Designing a nanobody against a bacterial AP lyase

The target is a DNA-(apurinic or apyrimidinic site) lyase from Lactobacillales: MEVYFLSKKLGPEPSEQDFDLQVFQVALAKSKKPIKSHLLDQTLVAGLGNIYVDEVLWRAQVHPARPSQTLTAEEATAIYDQTIAVLGQAVEKGGSTIRTYTNAFGEDGTMQDFHQVYDKAGQECVRCGTIIEKIQLGGRGTHFCPQCQRRN

The starting nanobody, numbered sequentially like the target, is: QVQLVESGGGVVQPGRSLRLSCAASGSGFRIDGMGWYRQAPGKQRELVASILVPGGFTNYADSVKGRFTISRDNSKNTMYLQMNSLKPEDTAVYYCYAFVELLLGRRIVGQERYWGQGTQVTVSS

A model of the two together, with the target as the first chain:
């Protein structure tokens, strides 16, 4: 066997036009990967890094260690909607300005504080008041609310 | 856009009960969670109870567990706090809050936390 470079198949852009909910749900149903690791590998949708994946999962109320195949249709839809809202909101505010993305990569502050869980361990969840936790998942610091994002 | 109106506060004797209500009104939002914080004179605001809209899961401060019950009427965007076996230490201004998704049509365009104006609860003989 010649050394094959495995082509990294990038997922679609996080827009309603390119990111198909049914395709997303089917891909989730086939995988035992923790949902955070699955979103980070860029095969389901392009654009979620370590910071924004924690924020999306908190907004969708899904625990980051949930195996993808265990997610309900409602949970998958919530992740789909929040991915578009978080990444799309950053693109569309004030037009196509890179400054709208700066809250994920810097301090732009053009609407509101987008970080509700990332680097907030020990602080109260703004939704329910439960203390935010941090764990290691796949070698990455992972932030979540244990009440909003239940394992079961 | 979103308005929260508390009601049900008042002056009661120790051991009695009160029921607080918080009604959310306005348009262009969907509620994800609601709850109550309280602030006694000279103290920091503290969580009392909260309820998640998906799943109905509740959280309570240790000081009120077993005495207070939070509930929500899903059809009315109204939350209740049943406060039983009231103690002088429960005297505070009680603030409802709601954590909401802001909507433009069907699109989620933001998330915000809203606060009511507060309602006084006084437990004294």
């Amino acid at each position: 066997m010649e050394v094959y470079f495995l082509s990294k198949k990038l997922g679609p852009e996080p827009s309603e036009q390119d990111f198909d909910l049914q395709v997303f749900q089917v891909a989730l149903a086939k995988s035992k990967k923790p949902i955070k690791s699955h979103l980070l590998d860029q095969t389901l949708v392009a654009g979620l890094g370590n910071i924004y994946v924690d924020e999306v999962l908190w907004r969708a109320q899904v625990h980051p260690a949930r195996p993808s195949q265990t997610l309900t249709a409602e949970e998958a839809t919530a992740i789909y909607d929040q991915t578009i809202a978080v990444l799309g909101q950053a693109v569309e505010k004030g037009g196509s300005t890179i400054r709208t993305y700066t809250n994920a990569f810097g301090e732009d502050g053009t609407m509101q504080d987008f970080h509700q869980v990332y680097d907030k361990a020990g602080q109260e969840c703004v939704r329910c008041g439960t203390i935010i936790e941090k764990i290691q998942l796949g070698g990455r610091g992972t932030h979540f609310c244990p009440q909003c994002q239940r394992r079961n | 856009q979103v308005q929260l109106v508390e009601s049900g506060g008042g002056v009661v004797q120790p051991g009695r009960s009160l029921r607080l209500s918080c009604a959310a009104s306005g348009s262009g939002f969907r509620i994800d969670g609601m709850g109550w914080y309280r602030q006694a004179p000279g103290k920091q605001r503290e969580l009392v109870a909260s309820i998640l809209v998906p799943g109905g899961f509740t959280n309570y401060a240790d000081s009120v567990k077993g005495r207070f019950t939070i509930s929500r009427d899903n059809s009315k965007n109204t939350m209740y706090l049943q406060m039983n076996s009231l103690k002088p230490e429960d005297t505070a201004v009680y603030y409802c809050y709601a954590f909401v998704e802001l909507l433009l049509g069907r699109r989620i365009v933001g998330q915000e936390r809203y606060w009511g104006q507060g309602t006084q609860v006084t437990v004294s003989s």

The structures and binding effects described here may be plausible, but all are computed rather than measured.

Round 1 makes two substitutions in the binder's CDR2, S50->L and N59->S. Both original residues hydrogen bond to the backbone of the target's C128, and N59 also bonds to the target's T130. Predicted affinity falls sharply, and the variant has no reliable binding pose. Leucine cannot replace serine's hydrogen bond, and serine may be too short to do asparagine's job, so either change could be responsible. The starting design remains the parent sequence.

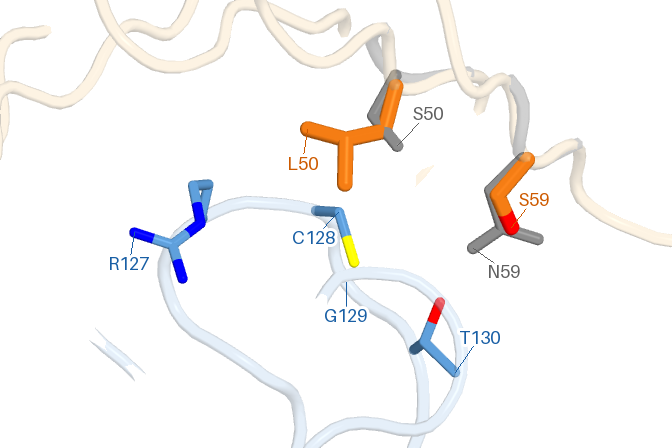
S50->L and N59->S are overlaid on the parent pose beside target residues C128 and T130, with old side chains in gray, new ones in orange and the target in blue. In every panel, a dashed line is a polar contact in that particular model; the text goes by what most predictions agree on, which may be fewer bonds.

Round 2 combines D32->Q in CDR1 with S50->W. D32 forms a salt bridge with the target's R127, while S50 sits snugly against C128. The variant ranks far worse and cannot be placed with confidence. Glutamine gives up the negative charge, and tryptophan probably crowds a spot that suits a small hydroxyl group.

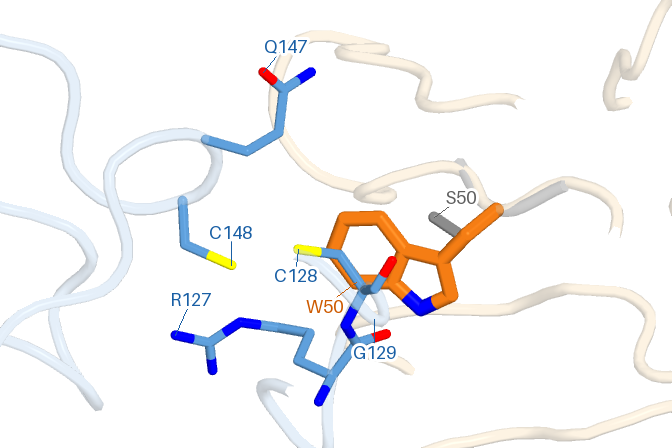
S50->W is overlaid on the parent pose near target residues R127, C128 and Q147.

Round 3 moves to CDR3 with R107->Y and I108->G. R107 only grazes the target's G88, Q89 and E92, and I108 rests on the helix residue A85. The predicted effect is strongly negative, with no dependable pose. Glycine removes a hydrophobic contact and makes the loop more flexible, which may be costly, although the lost arginine could matter too.

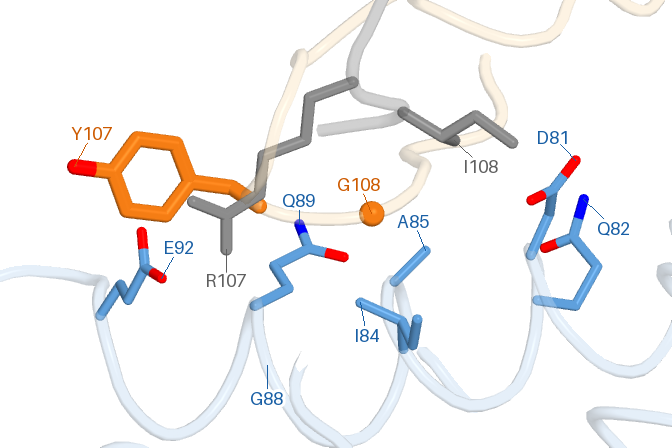
R107->Y and I108->G are overlaid on the parent pose near target residues A85, G88, Q89 and E92.

In round 4, the substitutions are N59->T and R113->V. N59 links the target's C128 and T130, and R113, in CDR3, lies against the target's V126. The modelled interaction gets much weaker, and its geometry is uncertain. Both replacements are shorter and branch near the backbone, so they may fail to reach the old partners.

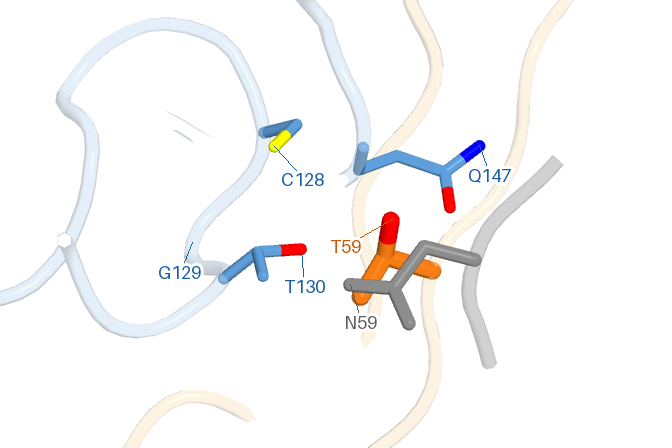
N59->T is shown with target residues C128, G129 and T130.

Round 5 tries Y97->D and I108->V, both in CDR3. Y97 leans on the target's R127 and hydrogen bonds to its backbone, while I108 covers A85. Predicted affinity decreases steeply, and no convincing complex emerges. An aspartate might seem a good match for an arginine, but a short, charged side chain may sit poorly where a large, neutral one was. Valine also offers the helix less hydrophobic surface.

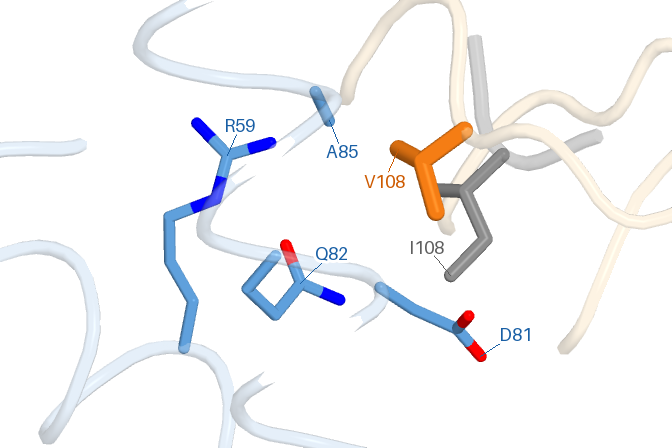
I108->V is shown with target residues D81, Q82 and A85.

Round 6 pairs G33->D in CDR1 with N59->Q. G33 makes only glancing contact with the target's R127, and N59 holds its two hydrogen bonds. This variant ranks much worse, again without a trustworthy pose. Glutamine keeps the amide but carries it one carbon farther out, perhaps spoiling the bonding geometry, and there may be no room for a side chain at 33. Shorter, branched and longer replacements for N59 have now all fared badly, though each came with a second substitution.

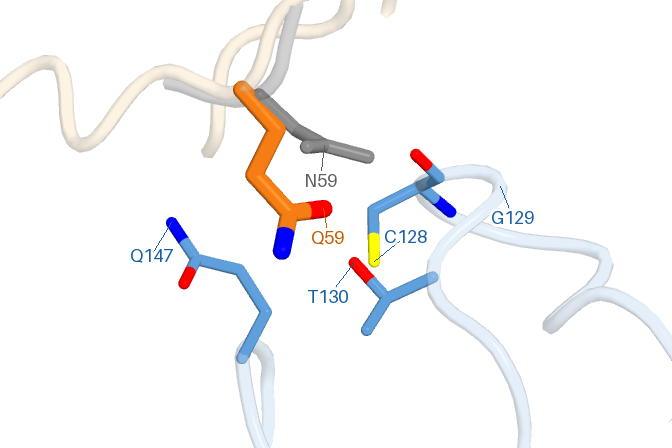
N59->Q is overlaid on the parent pose near target residues C128, G129 and T130.

Round 7 changes P54->D and F57->T in CDR2. The proline touches the target's Q61, and the phenylalanine lies against its R150. Predicted affinity falls a long way, and the binder finds no clear placement. An aromatic ring can pack along an arginine in a way that threonine cannot. The aspartate may also be repelled by nearby acidic residues on the target.

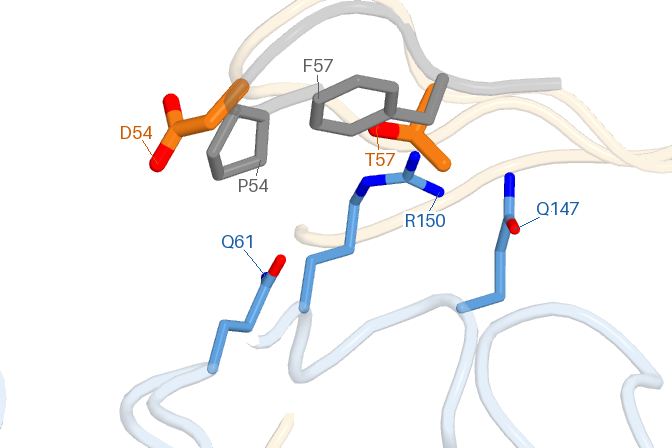
P54->D and F57->T are overlaid on the parent pose with target residues Q61, Q147 and R150.

Round 8 brings Q111->E and R113->K to CDR3. Q111 packs against and hydrogen bonds to the target's R59, and its backbone bonds to the target's Q112. R113 contacts V126. The predicted effect is heavily negative, and the pose is unreliable. These are fairly conservative changes, and glutamate could in principle pair with R59, so the known contacts do not readily explain the loss. The parent sequence is still the starting design.

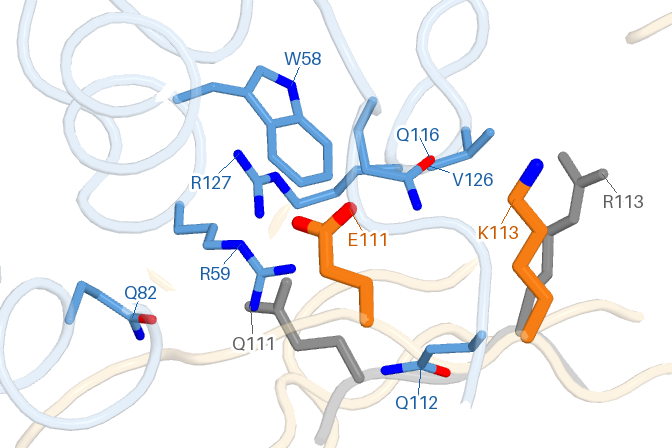
Q111->E and R113->K are overlaid on the parent pose near target residues R59, Q112 and V126.

Round 9 tests P54->K together with V109->I in CDR3. P54 rests on the target's Q61, and V109 has no consistent contact with the target. Predicted affinity rises, and this variant becomes the parent sequence. K54 keeps the packing on Q61, adds a hydrogen bond to its backbone and forms a salt bridge with the target's E75. I109 merely brushes Q89. The lysine is the likelier source of the gain, though the pair is never separated. A preference for positive charge near E75 would also fit the poor showing of aspartate here in round 7.

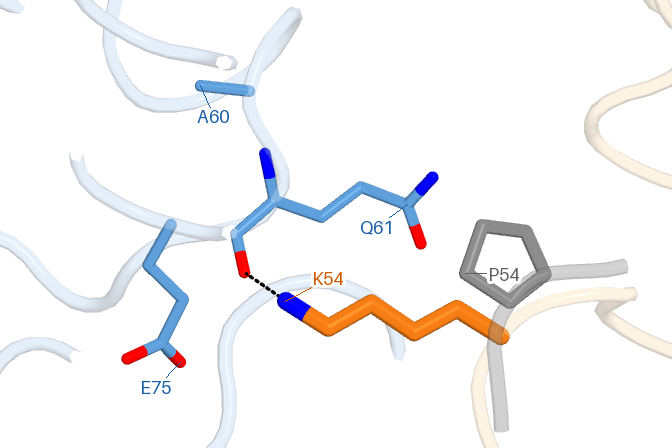
P54->K is shown with target residues A60, Q61 and E75.

Round 10 introduces G55->D in CDR2 and Q111->V. G55 makes no lasting contact, whereas Q111 packs on and hydrogen bonds to the target's R59. The modelled interaction gets weaker, so neither substitution is kept. D55 does form a salt bridge with the target's R150, but V111 only skims R59 and Q116. The binder also shifts, with F57 taking over from L52 against the target's Q147. The new charge pair apparently cannot make up for the lost glutamine contacts or the cost of replacing a loop glycine.

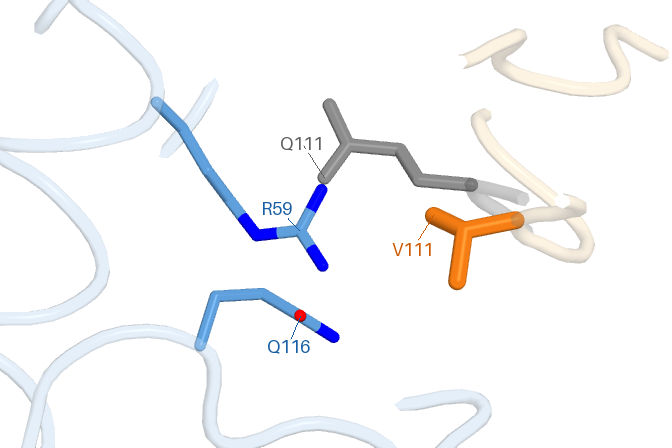
Q111->V is shown near target residues R59 and Q116, with the parent binder overlaid on the new pose.

Round 11 makes T58->S in CDR2 and Y97->M. T58 hydrogen bonds through its backbone to the target's Q147, and Y97 has its packing and hydrogen bond at R127. Predicted affinity increases, and both substitutions join K54 and I109 in the parent sequence. S58 keeps the backbone bond, but M97 only lightly touches the target's V126 and R127. The pose shifts, and the framework residue Y37 loses its hydrogen bond to the target's E124. These contacts do not account for the gain. Possibly a flexible, neutral methionine lets the binder settle better, without the charge that aspartate brought in round 5.

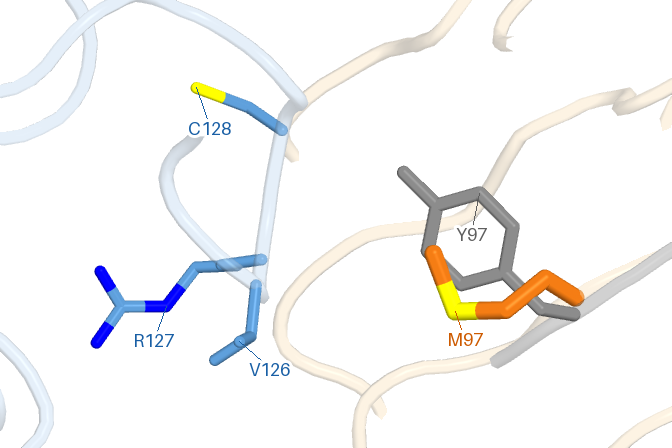
Y97->M is shown with target residues V126, R127 and C128.

Round 12 restores the tyrosine with M97->Y and adds Q111->V. In the parent sequence, M97 sits loosely by the target's V126 and R127, and Q111 now simply packs against R59. The variant ranks worse and is dropped. Y97 regains its bond to the R127 backbone, and V111 still contacts R59. As the pose moves, the binder's R107 gains a salt bridge with the target's E16, while I108 leaves A85. That lost packing may outweigh the added polar contacts, but the blame cannot be assigned to one substitution.

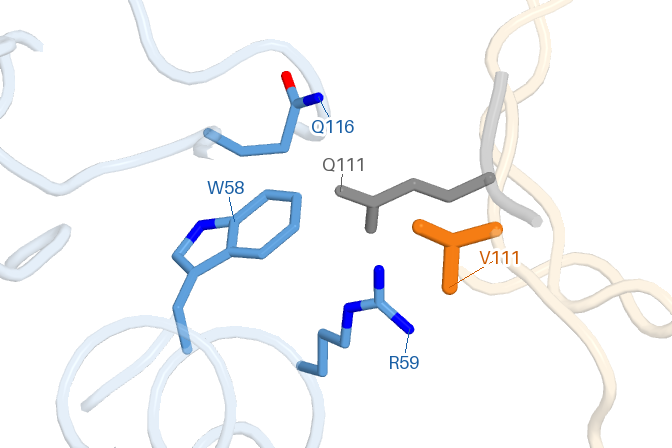
Q111->V is shown with target residues W58, R59 and Q116.

Round 13 couples F57->S with Q111->V. Each original residue lies against a target arginine, F57 on R150 and Q111 on R59. The predicted effect is strongly negative, leaving no credible pose. As in round 7, a small hydroxyl side chain replaces the ring at 57, which suggests that R150 needs a broad surface to rest on. The valine may add to the damage.

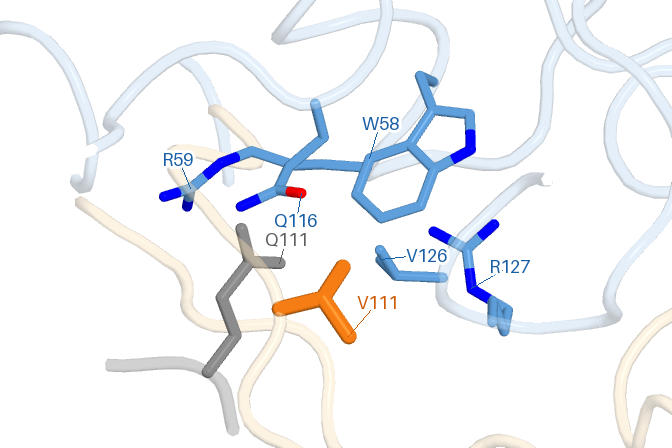
Q111->V is overlaid on the parent pose near target residues W58, R59 and Q116.

Round 14 combines the reversion S58->T with Q111->V. S58 bonds through its backbone to the target's Q147, and Q111 rests on R59. Predicted affinity decreases greatly, and the placement is uncertain. Threonine made the same backbone bond in earlier designs, so suspicion falls on the valine, which appears in four variants that all rank below their parents. Yet round 10 had both T58 and V111 and still held a pose, so the size of this loss is unexplained.

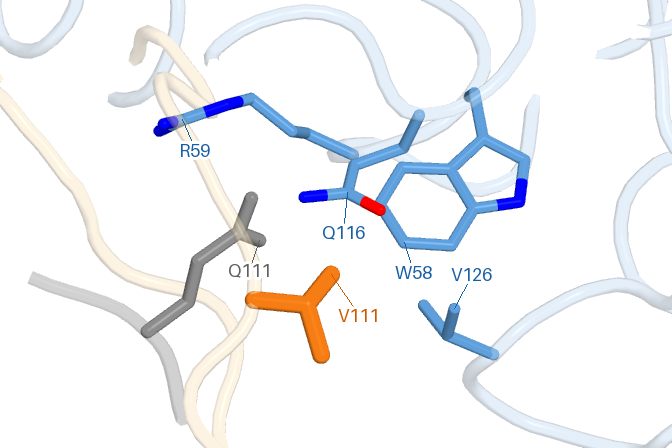
Q111->V is overlaid on the parent pose with target residues W58, R59, Q116 and V126.

Round 15 tries D32->K and L52->V. By now D32 only grazes the target's Q61 and R127, while L52, in CDR2, nestles against R127, C128, Q147 and C148. The modelled interaction gets far weaker, with no well-defined pose. Valine probably leaves part of that hollow unfilled, and lysine places a positive charge near R127.

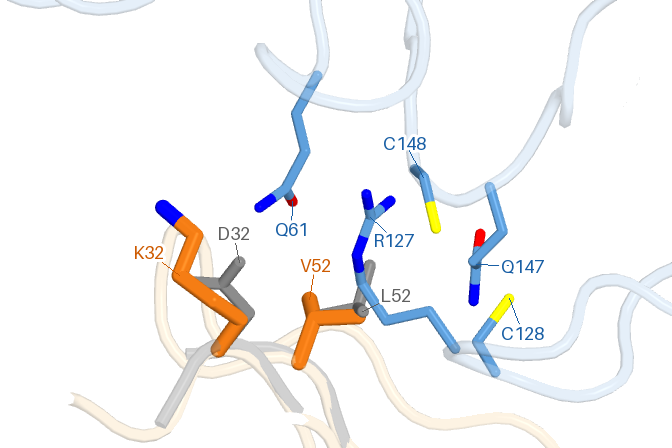
D32->K and L52->V are overlaid on the parent pose near target residues R127, C128, Q147 and C148.

The best design is the one from round 11, carrying P54->K, T58->S, Y97->M and V109->I. It ranks far better than the starting nanobody and has a confidently predicted interface.

Its sequence is: QVQLVESGGGVVQPGRSLRLSCAASGSGFRIDGMGWYRQAPGKQRELVASILVKGGFSNYADSVKGRFTISRDNSKNTMYLQMNSLKPEDTAVYYCMAFVELLLGRRIIGQERYWGQGTQVTVSS

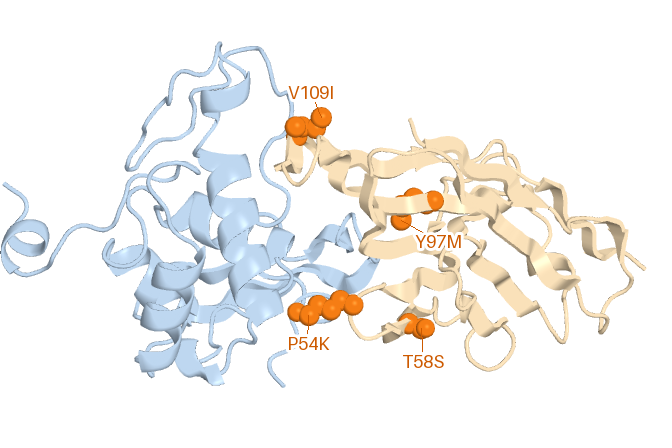
The final complex shows the target in pale blue and the binder in pale orange, with side chains that differ from the start as orange spheres.

Because every round changes two residues, the lessons for single positions are inferences. The predictions favor a binder whose CDR2 fits closely around the target's R127 to T130 and Q147 to R150. That means a small hydrogen-bonding serine at 50, a leucine at 52 and an asparagine at 59, with framework L47 against the target's G129. They also favor an aromatic ring at 57 for R150, a backbone bond from serine at 58 to Q147, and a long, positive side chain at 54 to reach Q61 and E75.

In CDR3, the favored design places F99 against the target's W58, V126 and R127, Q111 against R59, and R113 against V126. R106 forms a salt bridge with the target's D81, R107 contacts V91, and I108 covers D81, Q82 and A85. A neutral methionine appears to suit position 97.

The predictions argue against bulk at 50, any of the tested replacements for N59, smaller side chains at 52, 57, 108 and 113, aspartate at 54 or 97, lysine or glutamine at 32, and valine or glutamate at 111. They also caution against chasing an extra salt bridge or hydrogen bond when the packing around it suffers.